Biochemist: The target is a helix-turn-helix DNA binding domain protein, with this sequence: MTSLPTHITTEQRRTALRALGLPPALVQTVTVHQGDGVTAALYVLDREGRRIQHGDRTLTADVSIPAAEEVNTS

The starting minibinder is: SFFVARYRIEVENKRGEVVRLPNADRGKAPGASAAEILRLLFELGRRLLGRPPEPVTITITRNPDAAEAEADD

Structure prediction before any mutation:
Amino acid sequence: MTSLPTHITTEQRRTALRALGLPPALVQTVTVHQGDGVTAALYVLDREGRRIQHGDRTLTADVSIPAAEEVNTS
Amino acid sequence: SFFVARYRIEVENKRGEVVRLPNADRGKAPGASAAEILRLLFELGRRLLGRPPEPVTITITRNPDAAEAEADD
């Protein structure tokens, strides 16, 4: 398969998240800004390893991974 | 088929236009590297938007209603 896929599988998602340094099971949301870095919302776990509910939502913590100082075109 | 996918993958351009990439819970990625997978996600999103090449944002969100116990544990 050398062309673009028509869909993204669960394994492809997990592989991409690991490459970003994120534990896939903990990621609620990840946003990749082309050329600008990555932000993510990670689930907060209690001592039993369960996601903590806060009202109607599951509690998350925001993390930010800045873009490396790579080659800028100028 | 009774159920939304466990994850939602969206690509957004700077004009606020959003497309949702199709995904499936089954299937294996052929041994593509992580870097190649990220590049494919960016390229697929840009093609679905039908716009000139410009920076886009990819958001991958776990569906909270569908992913209760199936969070890859």

Structural biologist: All structures and binding effects discussed here are computed predictions, not experimental measurements.

Biochemist: The first step is binder Arg62→Tyr. What happens?

Structural biologist: Arg62, in strand 3, hydrogen-bonds to the target backbone at Pro24, Ala25, Val27 and Gln28 and rests against Tyr43. The mutation is predicted to impair binding. No reliable pose emerges, perhaps because tyrosine cannot reproduce arginine's spread of hydrogen bonds.

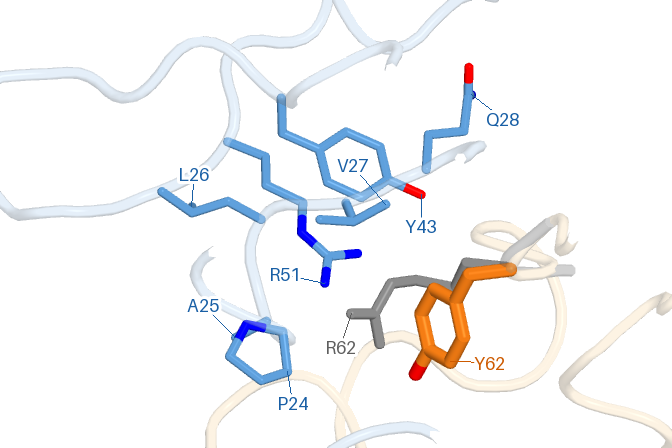
Binder Arg62→Tyr, with the old side chain gray, the new one orange, and target residues including Pro24, Gln28 and Tyr43 blue. Dashes in these pictures mark polar contacts in a single prediction; the description keeps to bonds found in a majority of the models.

Biochemist: What about Ile58→Tyr, on the same strand?

Structural biologist: Ile58 pairs its backbone with target Val32. This variant is inferior by the score, and its placement is uncertain. A large ring may not fit where the strands meet.

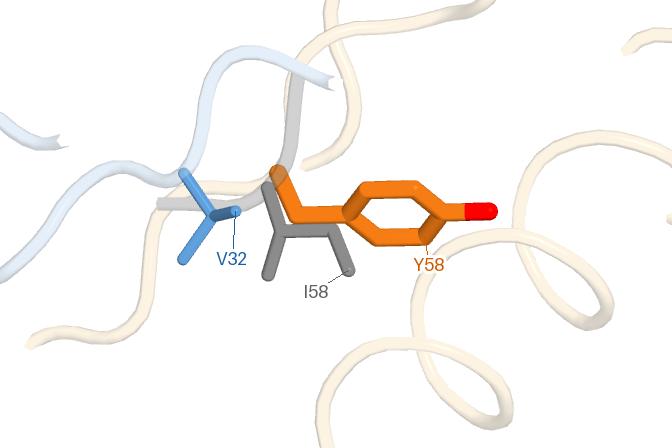
Ile58→Tyr beside target Val32.

Biochemist: And Asp25→Gln, Thr59→Leu and Asp72→Trp together?

Structural biologist: Asp25 grazes target Thr10, Thr59 hydrogen-bonds to target Thr31, and Asp72 forms a salt bridge with target Arg13. The combination is computed to be unfavorable, with no dependable pose. Lost polar contacts could be responsible.

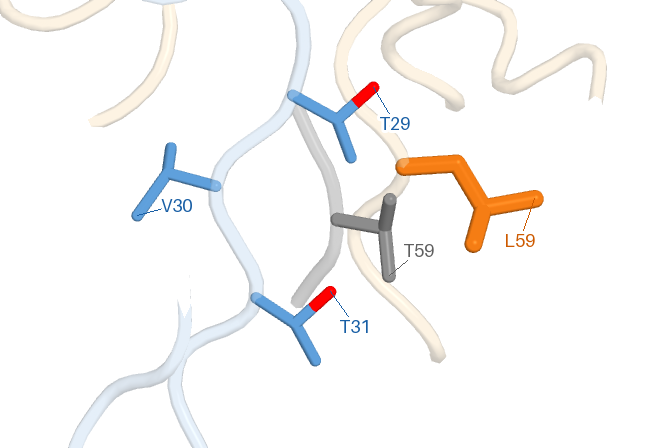
Thr59→Leu overlaid on the earlier pose, near target Thr29, Val30 and Thr31.

Biochemist: How do Pro22→Tyr, Ala34→Gln and Glu68→Leu fare?

Structural biologist: Loop residue Pro22 lies against target Thr6 and His7, Ala34 meets target Ala19, and Glu68 brushes target Arg51. Predicted affinity falls. The complex is too uncertain to show which mutation matters.

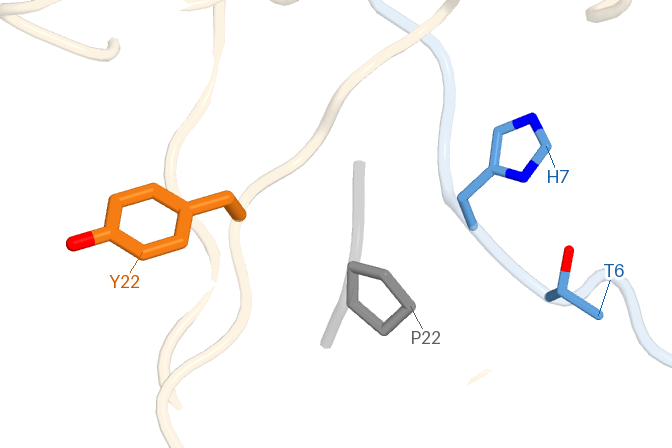
Pro22→Tyr overlaid on the earlier pose, near target Thr6 and His7.

Biochemist: What do Tyr7→Trp and Asn23→Thr do?

Structural biologist: Tyr7, in strand 1, leans on target Arg13, and loop residue Asn23 on target Ile8. The pair is predicted to improve binding, so this variant becomes the parent sequence for subsequent steps. Trp7 keeps the Arg13 contact, while Thr23 only skims target His7 and Ile8. A broader ring may suit arginine, but neither mutation is tested alone.

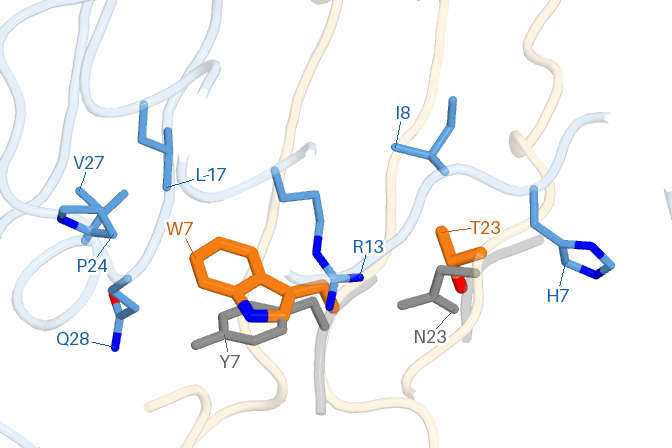
Tyr7→Trp and Asn23→Thr with target His7, Ile8 and Arg13.

Biochemist: And Arg46→Lys, in helix 1?

Structural biologist: Arg46 has no consistent partner on the target. Lysine is superior by the score and is kept. It just reaches target Gln34, too faint a contact to explain the gain.

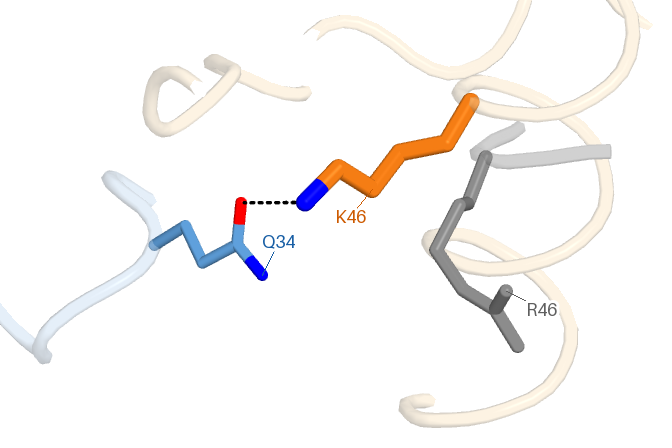
Arg46→Lys near target Gln34.

Biochemist: What follows from Lys28→Glu, Leu38→Pro and Glu54→Ile?

Structural biologist: Leu38, in helix 1, sits against target Ala16 and Leu20, while the two loop residues graze target Thr9 and Gln34, respectively. Predicted affinity falls sharply, and no clear pose remains. Proline plausibly distorts the helix and removes hydrophobic packing, though the other mutations may contribute.

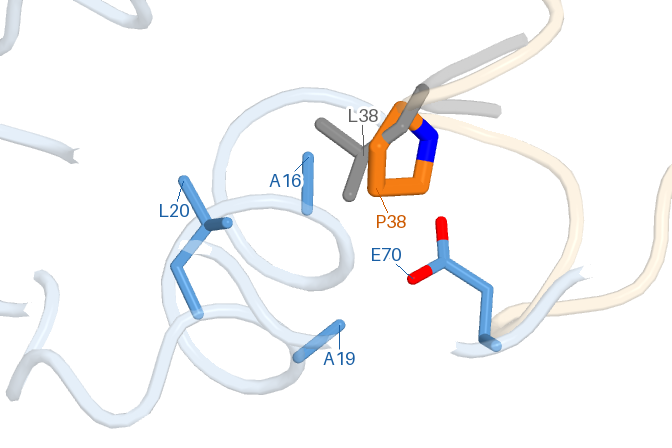
Leu38→Pro with target Ala16, Ala19 and Leu20.

Biochemist: How about Pro22→Asn, Thr59→Ile and Asp73→Met?

Structural biologist: Pro22 contacts target His7 and Ile8, Thr59 hydrogen-bonds to target Thr31, and Asp73 skims target Arg14, Pro24 and Ala25. The set is predicted to be deleterious. Asn22 adds a hydrogen bond to target Thr6, Met73 engages target Arg14 and Ala25, and binder Phe42 reaches target Val71. Ile59, however, loses the Thr31 bond, which may outweigh these additions.

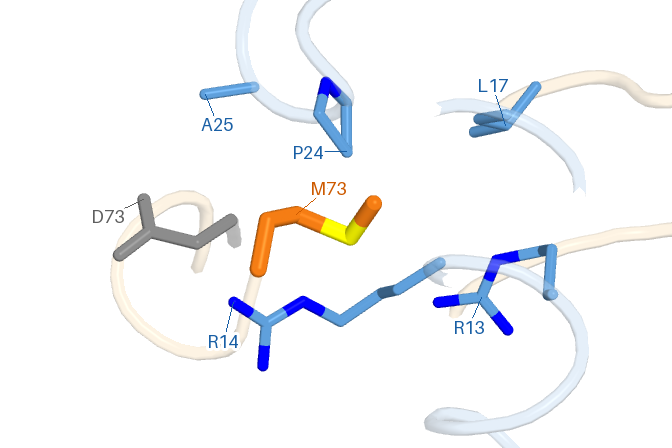
Asp73→Met with target Arg14, Pro24 and Ala25.

Biochemist: What does Leu40→Gln do?

Structural biologist: Leu40, in helix 1, touches target Pro5. The mutation is predicted to be neutral and is not kept. Glutamine lies against target Leu4 and Pro5, suggesting that this spot tolerates a polar group.

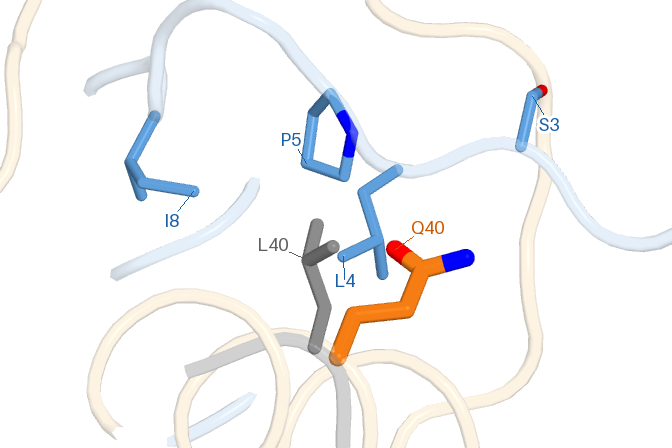
Leu40→Gln with target Leu4, Pro5 and Ile8.

Biochemist: And Asp25→Glu with Phe42→Asn?

Structural biologist: Asp25 brushes target Thr10, and Phe42, in helix 1, covers target Val32 and Gln34. The pair is computed to be strongly unfavorable, without a trustworthy pose. Losing the ring's nonpolar surface seems the likelier cause.

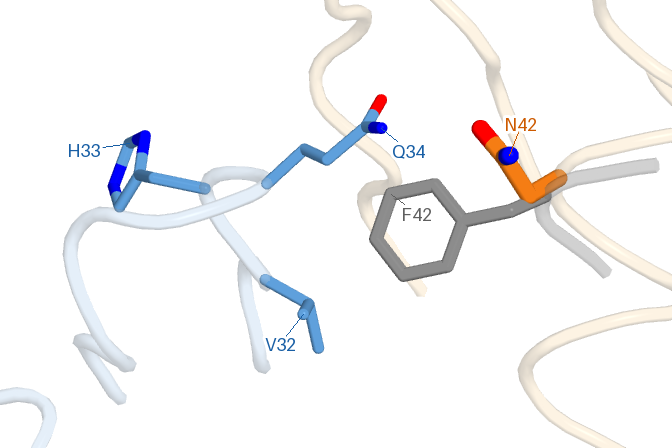
Phe42→Asn with target Val32, His33 and Gln34.

Biochemist: What about Asp25→Ser alone?

Structural biologist: The aspartate has only that light contact with target Thr10. Predicted affinity is essentially unchanged, and the parent sequence stays. Serine touches Thr10 just as lightly, so the charge appears dispensable.

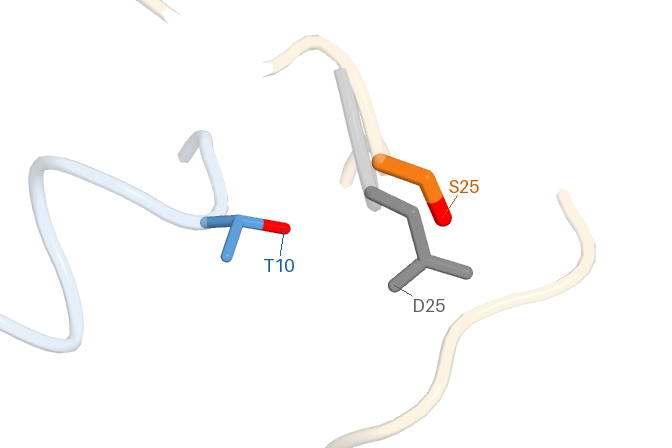
Asp25→Ser beside target Thr10.

Biochemist: How do Trp7→Glu, Leu41→Met and Ile58→Tyr compare?

Structural biologist: The original residues contact target Arg13, Ile8 and Val32, respectively. This variant is far inferior by the score and cannot be placed reliably. Tyr58 is already unfavorable alone, and removing the ring at position 7 may compound that.

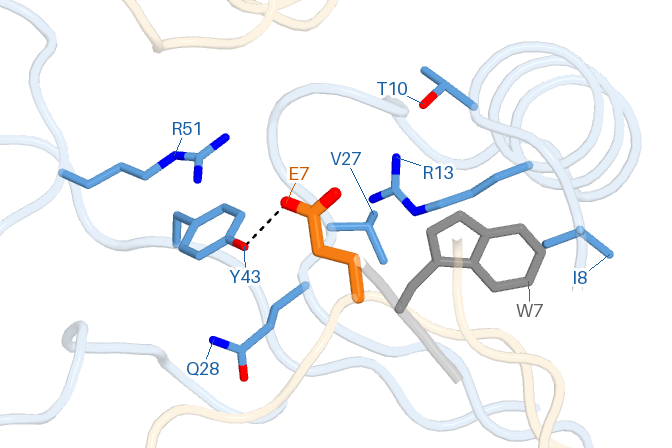
Trp7→Glu with target Ile8, Thr10 and Arg13.

Biochemist: And Gly27→Tyr, Phe42→Trp and Pro55→Gln?

Structural biologist: Gly27 has no regular contact, Phe42 rests on target Val32 and Gln34, and Pro55 grazes that same glutamine. This step is predicted to impair binding severely, leaving the pose unresolved. Tryptophan may be too large, or replacing glycine and proline may reshape the loops.

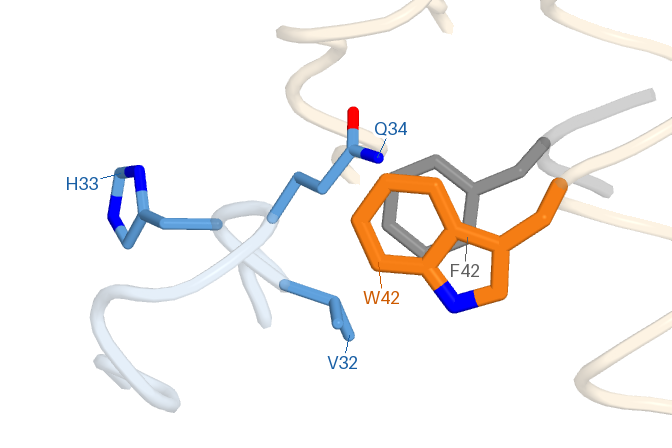
Phe42→Trp with target Val32, His33 and Gln34.

Biochemist: What comes of Trp7→Phe, Ala32→Met and Asp73→Asn?

Structural biologist: Trp7 leans on target Arg13, Ala32 lacks a steady partner, and Asp73 skims target Arg14, Pro24 and Ala25. Predicted affinity rises, and all three enter the parent sequence. Phe7 contacts target Thr9, Thr10 and Arg13, Met32 brushes target Met1 and Gln12, and Asn73 hydrogen-bonds to target Arg14. Binder Asp25 also gains a backbone hydrogen bond to Thr10. The smaller ring may seat better, although the credit cannot be divided.

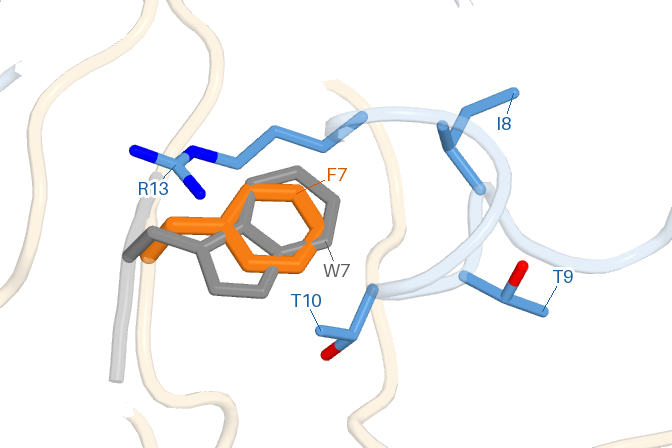
Trp7→Phe with target Ile8, Thr9, Thr10 and Arg13.

Biochemist: What about Pro22→Ser, Thr23→Pro and Arg62→Ala?

Structural biologist: Pro22 and, more loosely, Thr23 meet target His7 and Ile8, while Arg62 engages target Ala25, Gln28 and Tyr43. The set is predicted to be highly deleterious, with no convincing pose. Alanine cannot supply arginine's side-chain contacts, and moving the proline may disturb the loop's pairing with Ile8.

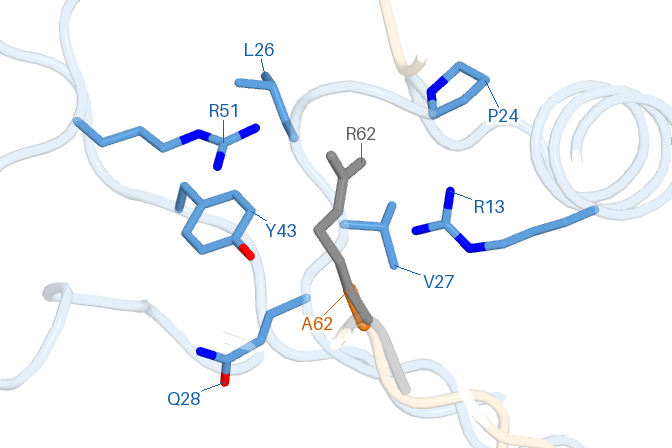
Arg62→Ala with target Pro24, Gln28 and Tyr43.

Biochemist: And Leu44→Trp, Ile58→Val and Glu68→Tyr?

Structural biologist: Leu44, in helix 1, grazes target Leu4. Ile58 pairs with target Val32, and Glu68, in helix 2, brushes target Arg51. The combination is computed to be favorable and is carried forward.

Trp44 spreads over target Leu4, Pro5, His7 and Ile8, Val58 keeps the backbone pairing, and Tyr68 meets target Gln53. Elsewhere, binder Phe7 gains target Ile8 and binder Ala67 bonds to Arg51, while a few loop contacts disappear. The added aromatic packing plausibly helps, but no mutation is isolated.

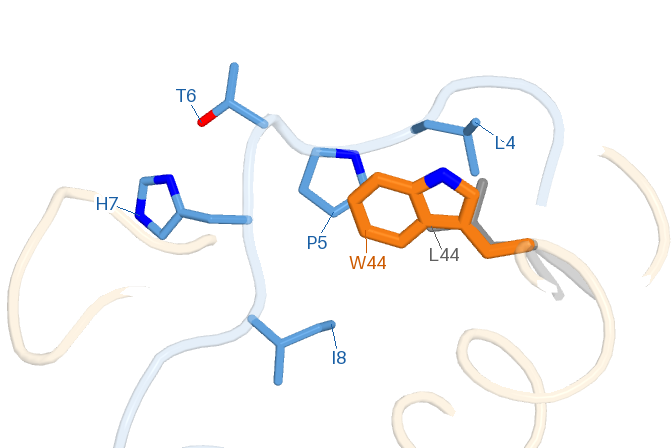
Leu44→Trp with target Leu4, Pro5, His7 and Ile8.

Biochemist: How do Leu38→Tyr, Val58→Tyr and Arg62→Ile fare?

Structural biologist: Leu38 touches target Ala16, Val58 pairs with target Val32, and Arg62 bonds to the target backbone around Ala25. Predicted affinity falls steeply, and the binder has no well-defined placement. Crowding by the tyrosines and loss of arginine's hydrogen bonds could both contribute.

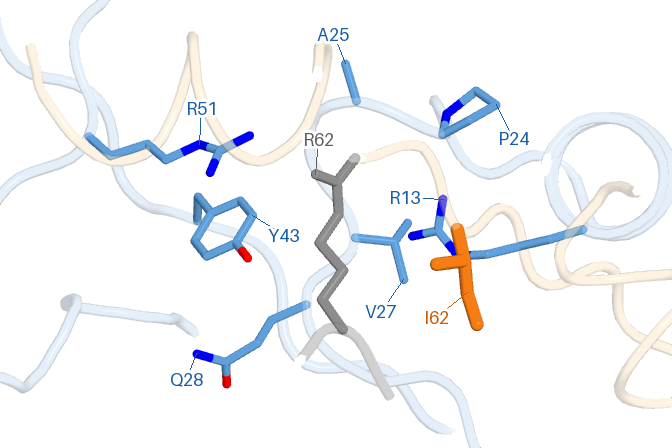
Arg62→Ile overlaid on the earlier pose, near target Pro24, Ala25 and Tyr43.

Biochemist: What does Val58→Gln do?

Structural biologist: Val58 makes that backbone hydrogen bond with target Val32. The mutation is computed to be very unfavorable and yields no credible pose. Although the bond needs no particular side chain, a compact, beta-branched hydrophobic residue probably helps hold the strand in place.

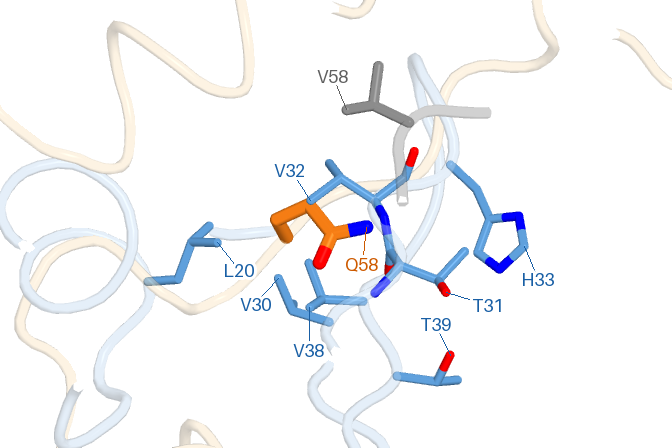
Val58→Gln overlaid on the earlier pose, near target Leu20, Val30 and Val32.

Biochemist: Which design is best overall?

Structural biologist: The one carrying Tyr7→Phe, Asn23→Thr, Ala32→Met, Leu44→Trp, Arg46→Lys, Ile58→Val, Glu68→Tyr and Asp73→Asn. It is far superior to the start by the score, and its interface is confidently predicted.

Its sequence is: SFFVARFRIEVENKRGEVVRLPTADRGKAPGMSAAEILRLLFEWGKRLLGRPPEPVTVTITRNPDAAYAEADN

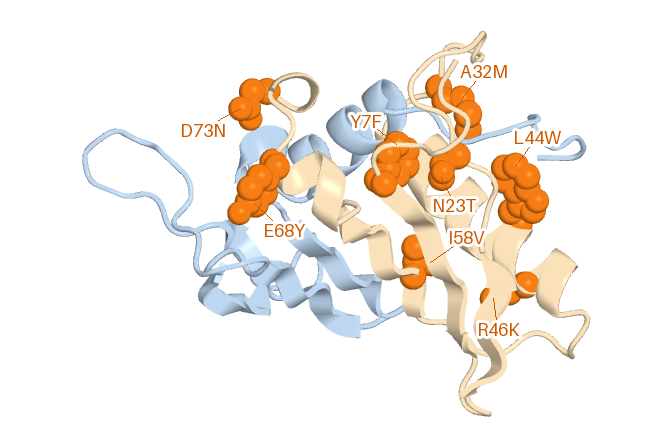
The final complex, with the target pale blue, the binder pale orange and side chains that differ from the start as orange spheres.

Biochemist: So what does this target want from a binder?

Structural biologist: The predictions favor backbone pairing in two places: binder residues 56 to 62 along target Gln28 to Gln34, and binder Pro22 and Ala24 against target Ile8 and Thr10. On the binder's strand, they favor valine or isoleucine at 58 and probably threonine at 59, facing target Thr31. They also favor arginine at 62, which bonds to the target backbone despite the nearby positive charges of target Arg13 and Arg51.

Around that framework, the best model uses nonpolar packing: Phe7 against target Ile8 and Arg13, Leu38 against target Ala16, Phe42 against target Val32, and Trp44 across the target's N-terminal segment. Those preferences come from combined mutations, so they are less certain. Single mutations favor lysine over arginine at binder position 46 and suggest some freedom at 25 and 40.

The predictions argue against tyrosine or glutamine at 58 and against replacing Arg62. More tentatively, they disfavor proline at 38 in the helix, glutamate at 7, and asparagine or tryptophan at 42.